# Fitting a helical minibinder to an acetyltransferase

A phenylalanine side chain sits at the heart of this site on the target, an acetyltransferase or one domain of it, with other nonpolar residues and an acidic loop nearby.

Target sequence: MFLKKKQNGHLVEILGLGDLFNPMHKMVPGRLHYGEELQDPEKFAKSDLMFPSGEDLPRCWVDPHYRDSELKK

Starting binder, 94 residues: SNGNSVETTREFLALADEFEAAVKKMKDPRNRRISLMLVDNIKKIAREQLKKGQPLTPQELRDVIAQHRAILELMGGNPVLERKLAALVKKARQ

Computed backbone of the complex, before any changes:
């Protein structure tokens, strides 16, 4: 699965989809696709990533409190 | 005597078809679009391995499970699909 960096549009191959979907995780393991060299895996902040279309990630992947409006005090 | 096998890989592909049918009925167009992308990715992963006559790799199994769970979250849950996924996950990890 591929996302892109907001800053420059470079593609990031996601190497751990479980991390991507867990709102308690701010970082996701990925591989930058850049040039002709294979890049080493590194951690990317979800706040720096978007779908290749330019859409933001769903709230339930990034906000640990995304259900708070359903639970009501 | 179950575990991760070509047969469980085929079962994950079939389950993705059932998920797709439910996803197409989602009312939120953004969550529907994202969920359809996840369904398509699950099917691509499973189909590529089945073409080789191989099961999902351990990482691919984790990713396929994670994507099914993400779809359930995006649709606000589905008890039938949750039970089917849980049963298949148990089978694949034995």
């Amino acid at each position: 699965m591929f996302l892109k960096k907001k800053q420059n549009g470079h593609l990031v191959e996601i190497l751990g989809l479980g991390d991507l979907f867990n709102p308690m995780h701010k970082m996701v393991p990925g591989r930058l696709h850049y040039g002709e060299e294979l890049q080493d895996p590194e951690k990317f902040a979800k706040s720096d990533l978007m779908f290749p279309s330019g859409e933001d990630l769903p709230r339930c992947w990034v906000d640990p409190h995304y259900r708070d409006s359903e639970l009501k005090k | 005597s179950n575990g991760n096998s070509v047969e469980t890989t085929r079962e994950f592909l079939a389950l993705a078809d059932e998920f797709e049918a439910a996803v197409k009925k989602m009312k939120d167009p953004r969550n529907r679009r994202i969920s359809l992308m996840l369904v398509d990715n699950i099917k691509k992963i499973a189909r590529e391995q089945l073409k080789k006559g191989q099961p999902l790799t351990p990482q691919e199994l984790r990713d396929v499970i994670a994507q099914h769970r993400a779809i359930l979250e995006l649709m606000g849950g589905n008890p039938v699909l949750e039970r089917k996924l849980a049963a298949l996950v148990k089978k694949a990890r034995q």

All structures here are modelled, so every effect on binding is a prediction rather than a measurement.

Initially, binder helix 3 lies across target L17 and F21. On helix 2, I34 meets target F51, P58 and W61, while R30 and R33 reach the target's E55–L57 loop. Each step mutates the running best, beginning with the starting binder. Residues belong to the binder unless marked as the target's.

## Helix 3 and its surroundings

What do A66L, Q67L and E73R do together?

Prediction: Computed binding goes down sharply. Beforehand, A66 and Q67 touch target F21, and E73 forms a hydrogen bond with target Y66 and a salt bridge with target R67. The variant cannot be placed reliably, so its new contacts are unknown.

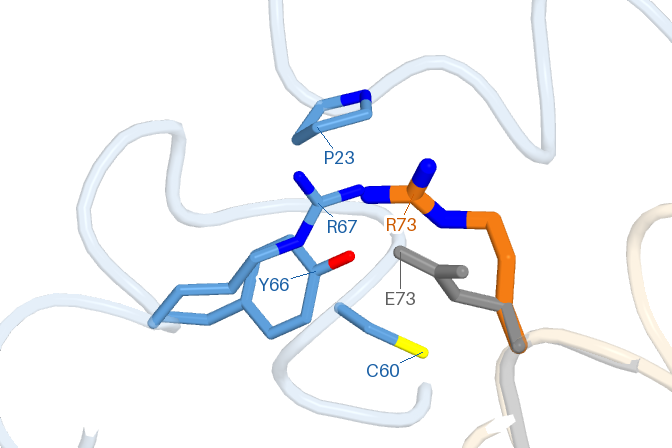
E73R overlaid on the earlier pose, with the old side chain gray, the new one orange, and target P23, C60, Y66 and R67 blue. These views use one predicted model apiece and draw its polar contacts as dashes; the description keeps to bonds found in a majority of the models.

How does E73R fare alongside D40E and R69Q?

Prediction: The modelled interface improves greatly, and all three mutations enter the running best. Positions 40 and 69 make no lasting target contact before or after, while R73 trades glutamate's polar bonds for a light touch on target F21 and L71. These contacts do not explain the gain.

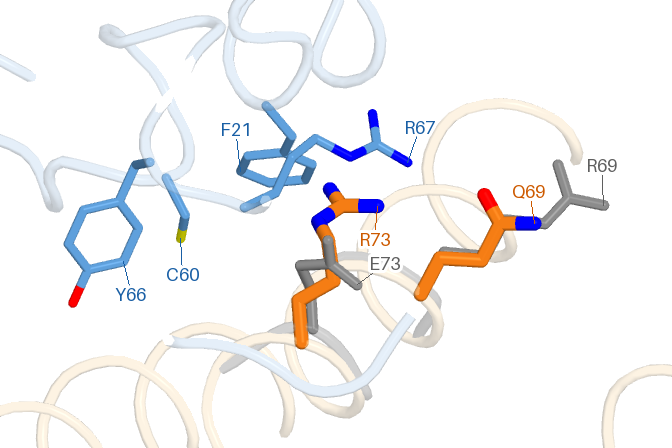
E73R and R69Q with target F21, C60, Y66 and R67.

What follows from I34W, A66Y, Q67G and G76E?

Prediction: The set is computed to be highly unfavorable, with no dependable binding mode. Tryptophan may overfill the space I34 occupies among target F51, P58 and W61. Glycine also removes a side chain facing target L17 and F21, and tends to destabilize helices.

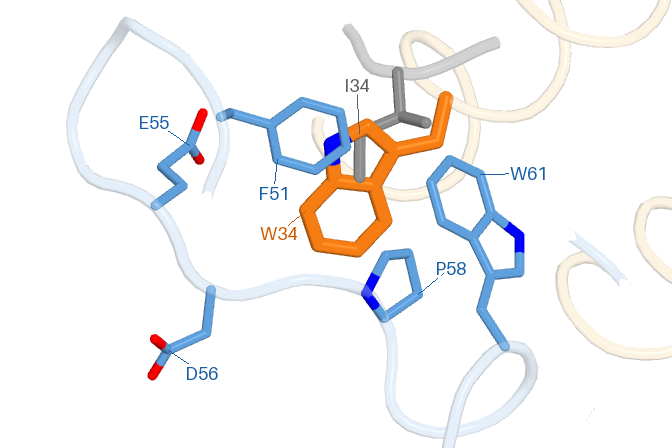
I34W among target F51, P58 and W61.

What happens with Q59E, L61R, A66L and Q67L?

Prediction: Computed binding goes down. Both leucines rest on target L17 and F21, and L38 gains target M1 and W61, but D63 loses its hydrogen bond to the backbone of target L17. Neither E59 nor R61 steadily touches the target. Extra nonpolar contact evidently does not guarantee a gain.

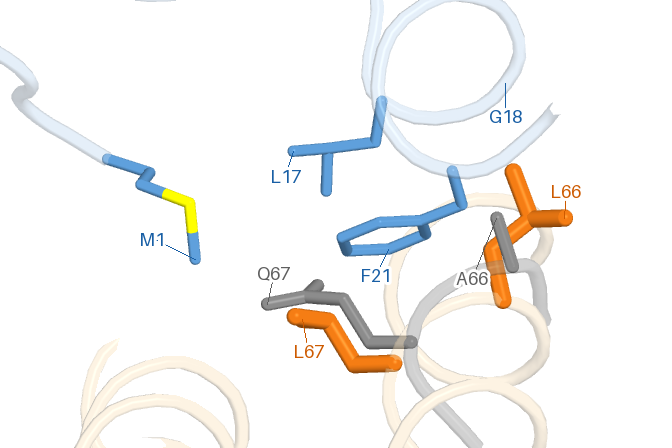
A66L and Q67L beside target M1, L17, G18 and F21.

Where do L38F, Q67M and R73Q lead?

Prediction: The modelled interface deteriorates badly, and the binder's position becomes uncertain. L38 and Q67 both lie against target F21 in the running best, so a rigid ring at 38 might crowd that area, though its effect is not isolated.

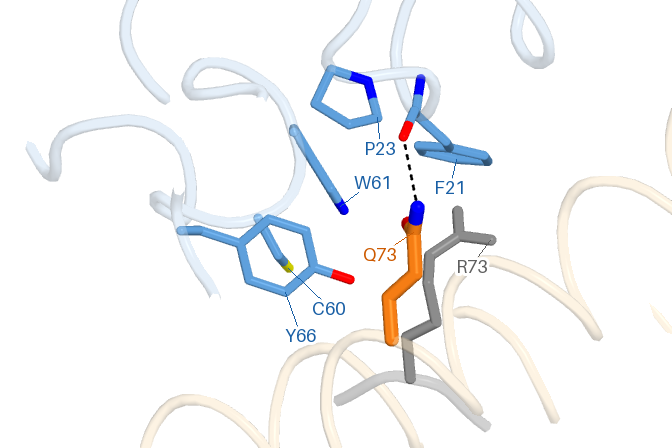
R73Q near target F21, C60, W61 and Y66.

How does the binder respond to A21K, N41D, R73K and R93Y?

Prediction: This step is predicted to be very harmful. D41 still grazes target M1 but no longer target L17, K73 makes only glancing contacts, and D63's hydrogen bond disappears. Positions 21 and 93 stay off the interface. Such small changes do not readily explain so large a loss.

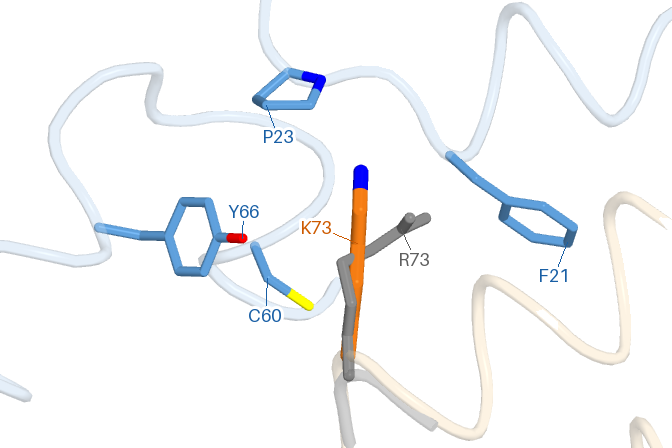
R73K with target F21, P23, C60 and Y66.

What is the effect of M37H, A66M, A70T and L74I?

Prediction: Computed binding drops steeply. H37 gains a hydrogen bond to target S53 and T70 one to target W61, but the binder shifts, separating I34 from target W61 and L38 from target F21. The new polar bonds may be poor compensation for that nonpolar packing.

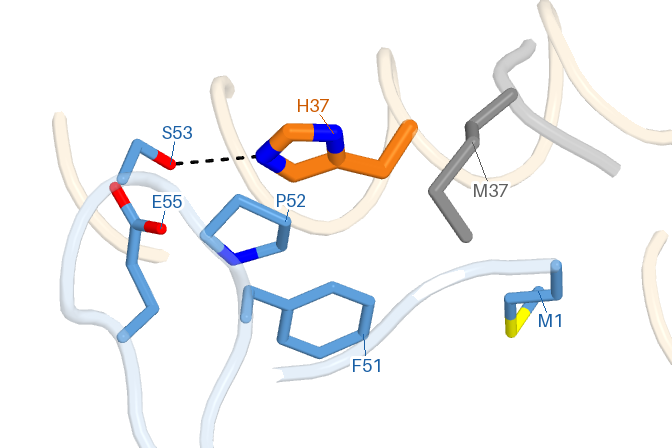
M37H beside target M1, F51, S53 and E55.

## The acidic loop and nearby rings

What comes of R30E, R33N and R73I?

Prediction: Together they are computed to be strongly unfavorable, and no trustworthy complex emerges. In the running best, R30 and R33 both form salt bridges with target E55, and R30 hydrogen-bonds to the backbone of target D56. Removing both positive charges plausibly loosens this attachment.

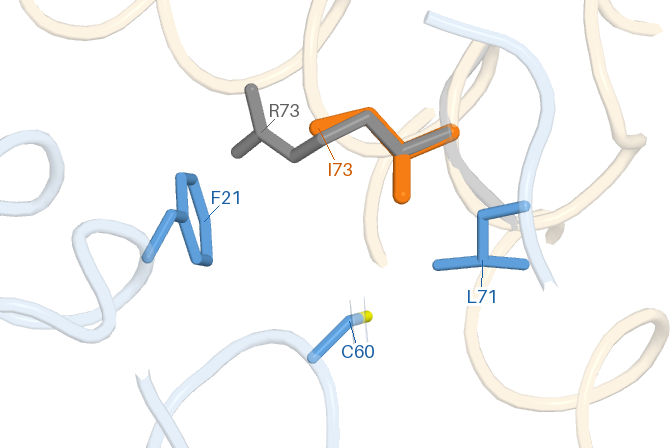
R73I on the earlier pose, near target F21, C60 and L71.

And what of R30D, R33Y and M37I?

Prediction: Computed binding falls a long way, leaving the new contacts unresolved. Neither aspartate nor tyrosine can form a salt bridge with target E55. Branched isoleucine may also lack the reach that lets M37 touch target M1 and F51.

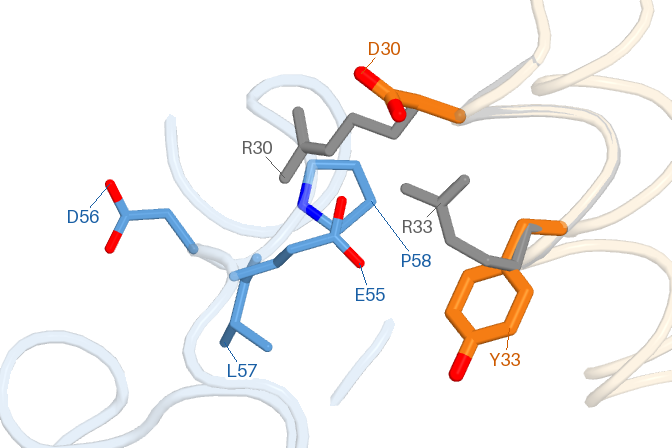
R30D and R33Y superimposed on the earlier pose beside target E55, D56, L57 and P58.

How do R30K, R33Q and L38A compare with the running best?

Prediction: They are predicted to be severely harmful, and the binder finds no clear placement. Lysine keeps a positive charge for target E55 but lacks arginine's broad hydrogen-bonding group, and glutamine is neutral. Alanine also removes most of the side chain touching target F21, so several causes are possible.

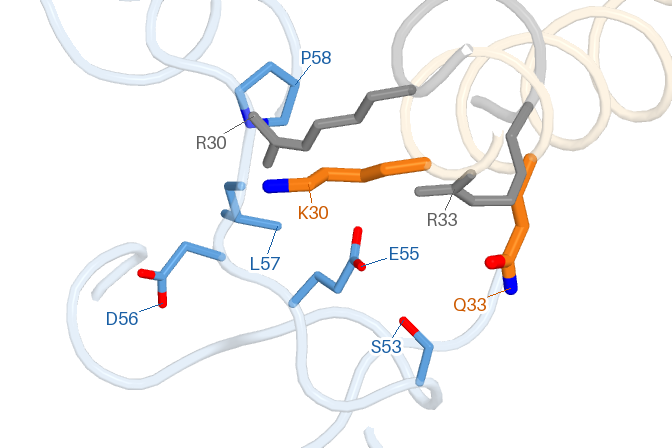
R30K and R33Q with target S53, E55, D56 and L57.

What results from L38N, Q67H, Q69R and R73F?

Prediction: The modelled interface deteriorates greatly, and its geometry is unreliable. L38 and Q67 previously meet target F21. Burying polar asparagine against that ring would probably be costly, though the other mutations may contribute.

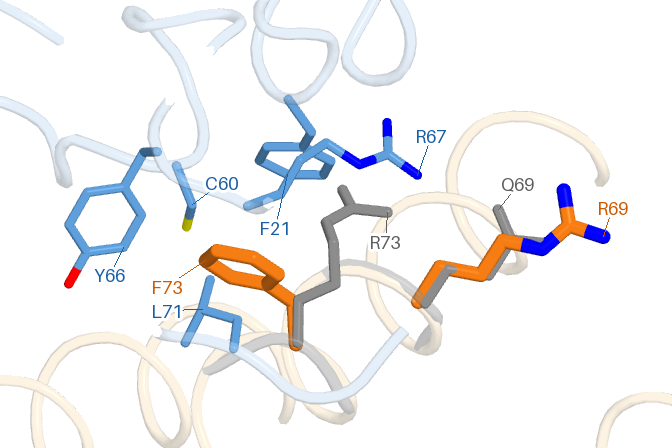
R73F and Q69R placed on the earlier pose, with target F21, C60, Y66 and R67.

How does the site receive I34F, Q67Y and A70Y?

Prediction: This aromatic trio is computed to be very unfavorable, with no settled arrangement on the target. I34 originally sits against target F51, P58 and W61, and little A70 against target F21. Large rings at such close contacts may hold the helices away.

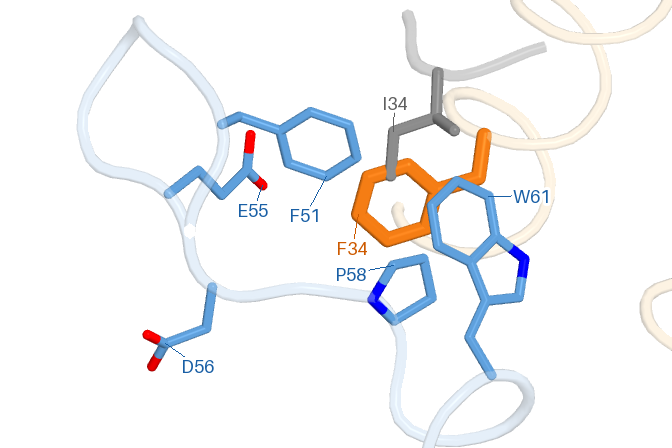
I34F next to target F51, P58 and W61.

## Around target M1, L17 and F21

What do M37F, L38G and D63T bring?

Prediction: Computed binding goes down heavily, and the variant's contacts cannot be assigned with confidence. Glycine deletes the side chain that L38 presents to target F21. Threonine may not reproduce D63's hydrogen bond to target L17, nor phenylalanine M37's flexible fit against target M1 and F51.

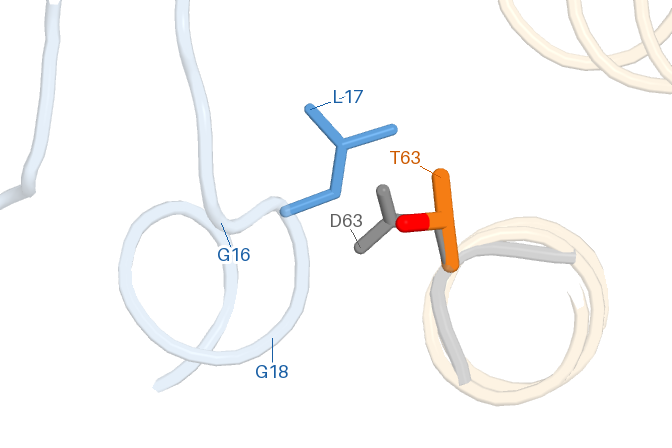
D63T mapped onto the earlier pose beside target G16, L17 and G18.

What happens when N41D, Q67L and R73K are combined?

Prediction: The combination is predicted to be harmful. L67 covers target L17 and F21 as glutamine does, while D41 and K73 only brush the target. L38 gains target W61 and L74 gains target C60, but D63's hydrogen bond is lost. No single cause stands out.

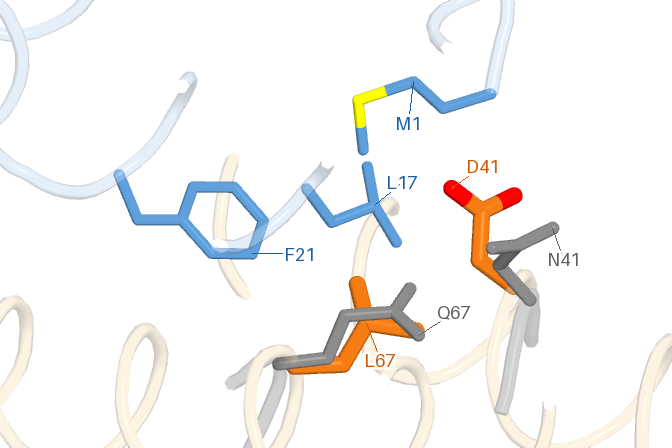
Q67L and N41D with target M1, L17 and F21.

How do R30K, L38Y, G77Y and P79Y fare?

Prediction: The modelled interface deteriorates severely, with no convincing bound position. Tyrosine may be too bulky for L38's place against target F21, and lysine may hold the acidic loop differently. G77 and P79 have no steady target contact, but replacing them could disturb the turn into helix 4.

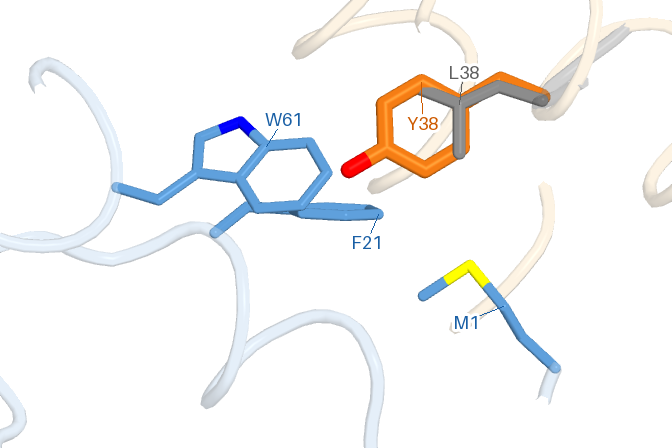
L38Y drawn on the earlier pose among target M1, F21 and W61.

## Polar edges and the nonpolar center

What is the outcome of R30E, E40D and Q67T?

Prediction: The step is predicted to be harmless, with about the same computed binding, and the running best stays. E30 gives up arginine's bonds and puts a like charge near target E55, while T67 keeps only target F21. New backbone hydrogen bonds from K27 and D28 to target K73 may compensate. R33 also remains, unlike in the earlier charge reversals at 30.

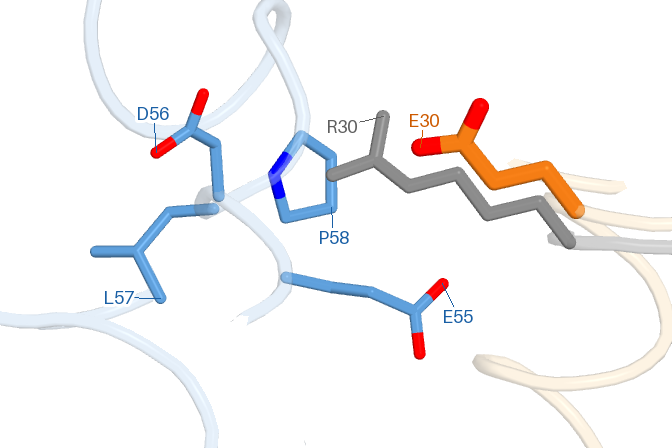
R30E beside target E55, D56, L57 and P58.

What do N41E and R62E yield with A66L and Q67L?

Prediction: Computed binding goes up, and all four mutations join the running best. Where N41 only skims the target, E41 packs against target M1 and hydrogen-bonds to its backbone. L66 spreads from target F21 onto target L17 and G18, L67 keeps glutamine's partners, and position 62 stays off the interface. D63's hydrogen bond is lost here too, so it appears dispensable. Because the same leucines occur in unfavorable steps, E41 may make the difference, but other mutations also vary.

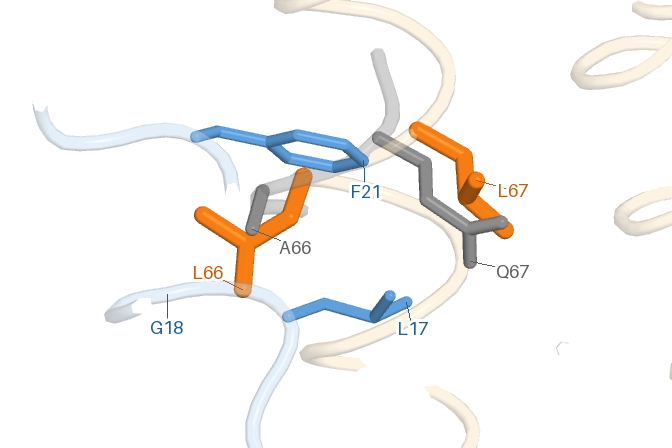
A66L and Q67L against target L17, G18 and F21.

What follows from E41D, L66A and R93Y?

Prediction: These mutations are computed to be strongly unfavorable. The shorter D41 loses the hydrogen bond to target M1, A66 retreats to target F21 alone, and position 93 remains out of contact. Reach at 41, 66 or both probably matters.

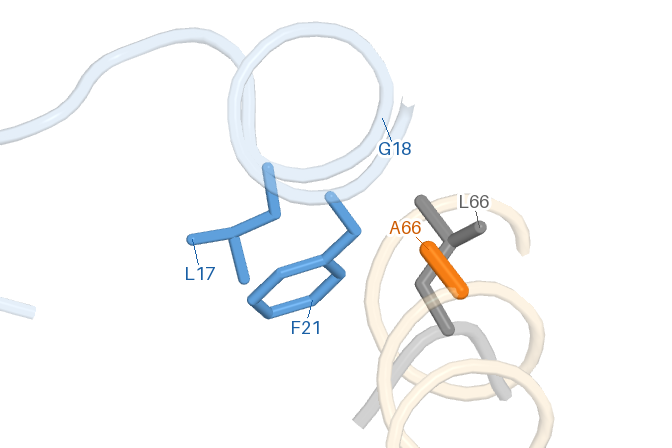
L66A with target L17, G18 and F21.

## The whole interface

The overall best design carries D40E, N41E, R62E, A66L, Q67L, R69Q and E73R. Its computed binding is far better than the starting binder's, and its interface is modelled with confidence.

Final sequence: SNGNSVETTREFLALADEFEAAVKKMKDPRNRRISLMLVEEIKKIAREQLKKGQPLTPQELEDVILLHQAILRLMGGNPVLERKLAALVKKARQ

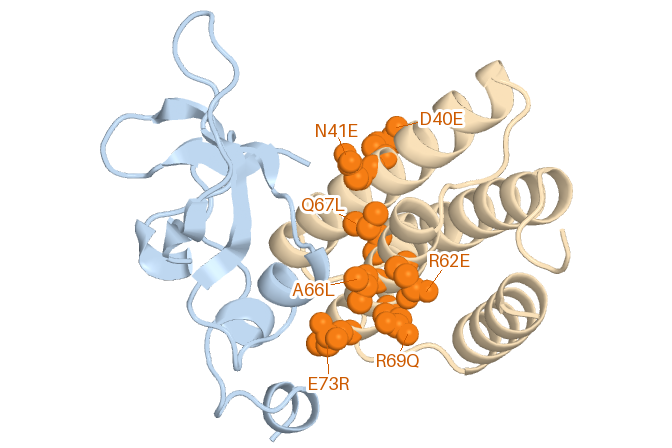
The final complex, with the target pale blue, the binder pale orange and side chains that differ from the start as orange spheres.

The predictions favor a mostly aliphatic face fitted against the target's rings. On helix 2, I34, M37 and L38 together cover target M1, F51, P58 and W61. On helix 3, L66, L67 and a small A70 surround target F21, while L74 meets target P58. The leucines at 66 and 67 are favored only in company with E41 and E62.

At the edges, the models favor long polar side chains: glutamate at 41 for the backbone of target M1, and arginine at 33 for target E55. R30 bonds to the loop's backbone but is replaceable in at least one setting. R73, which finally rests on target C60 and D68, seems worth keeping, although its contribution is never isolated.

The predictions disfavor combinations that put aromatic rings at 34, 38 or 70, make 38 small or polar, place aspartate at 41, or replace R30 and R33 together. Since every step changes several residues, these preferences are inferences from recurring patterns.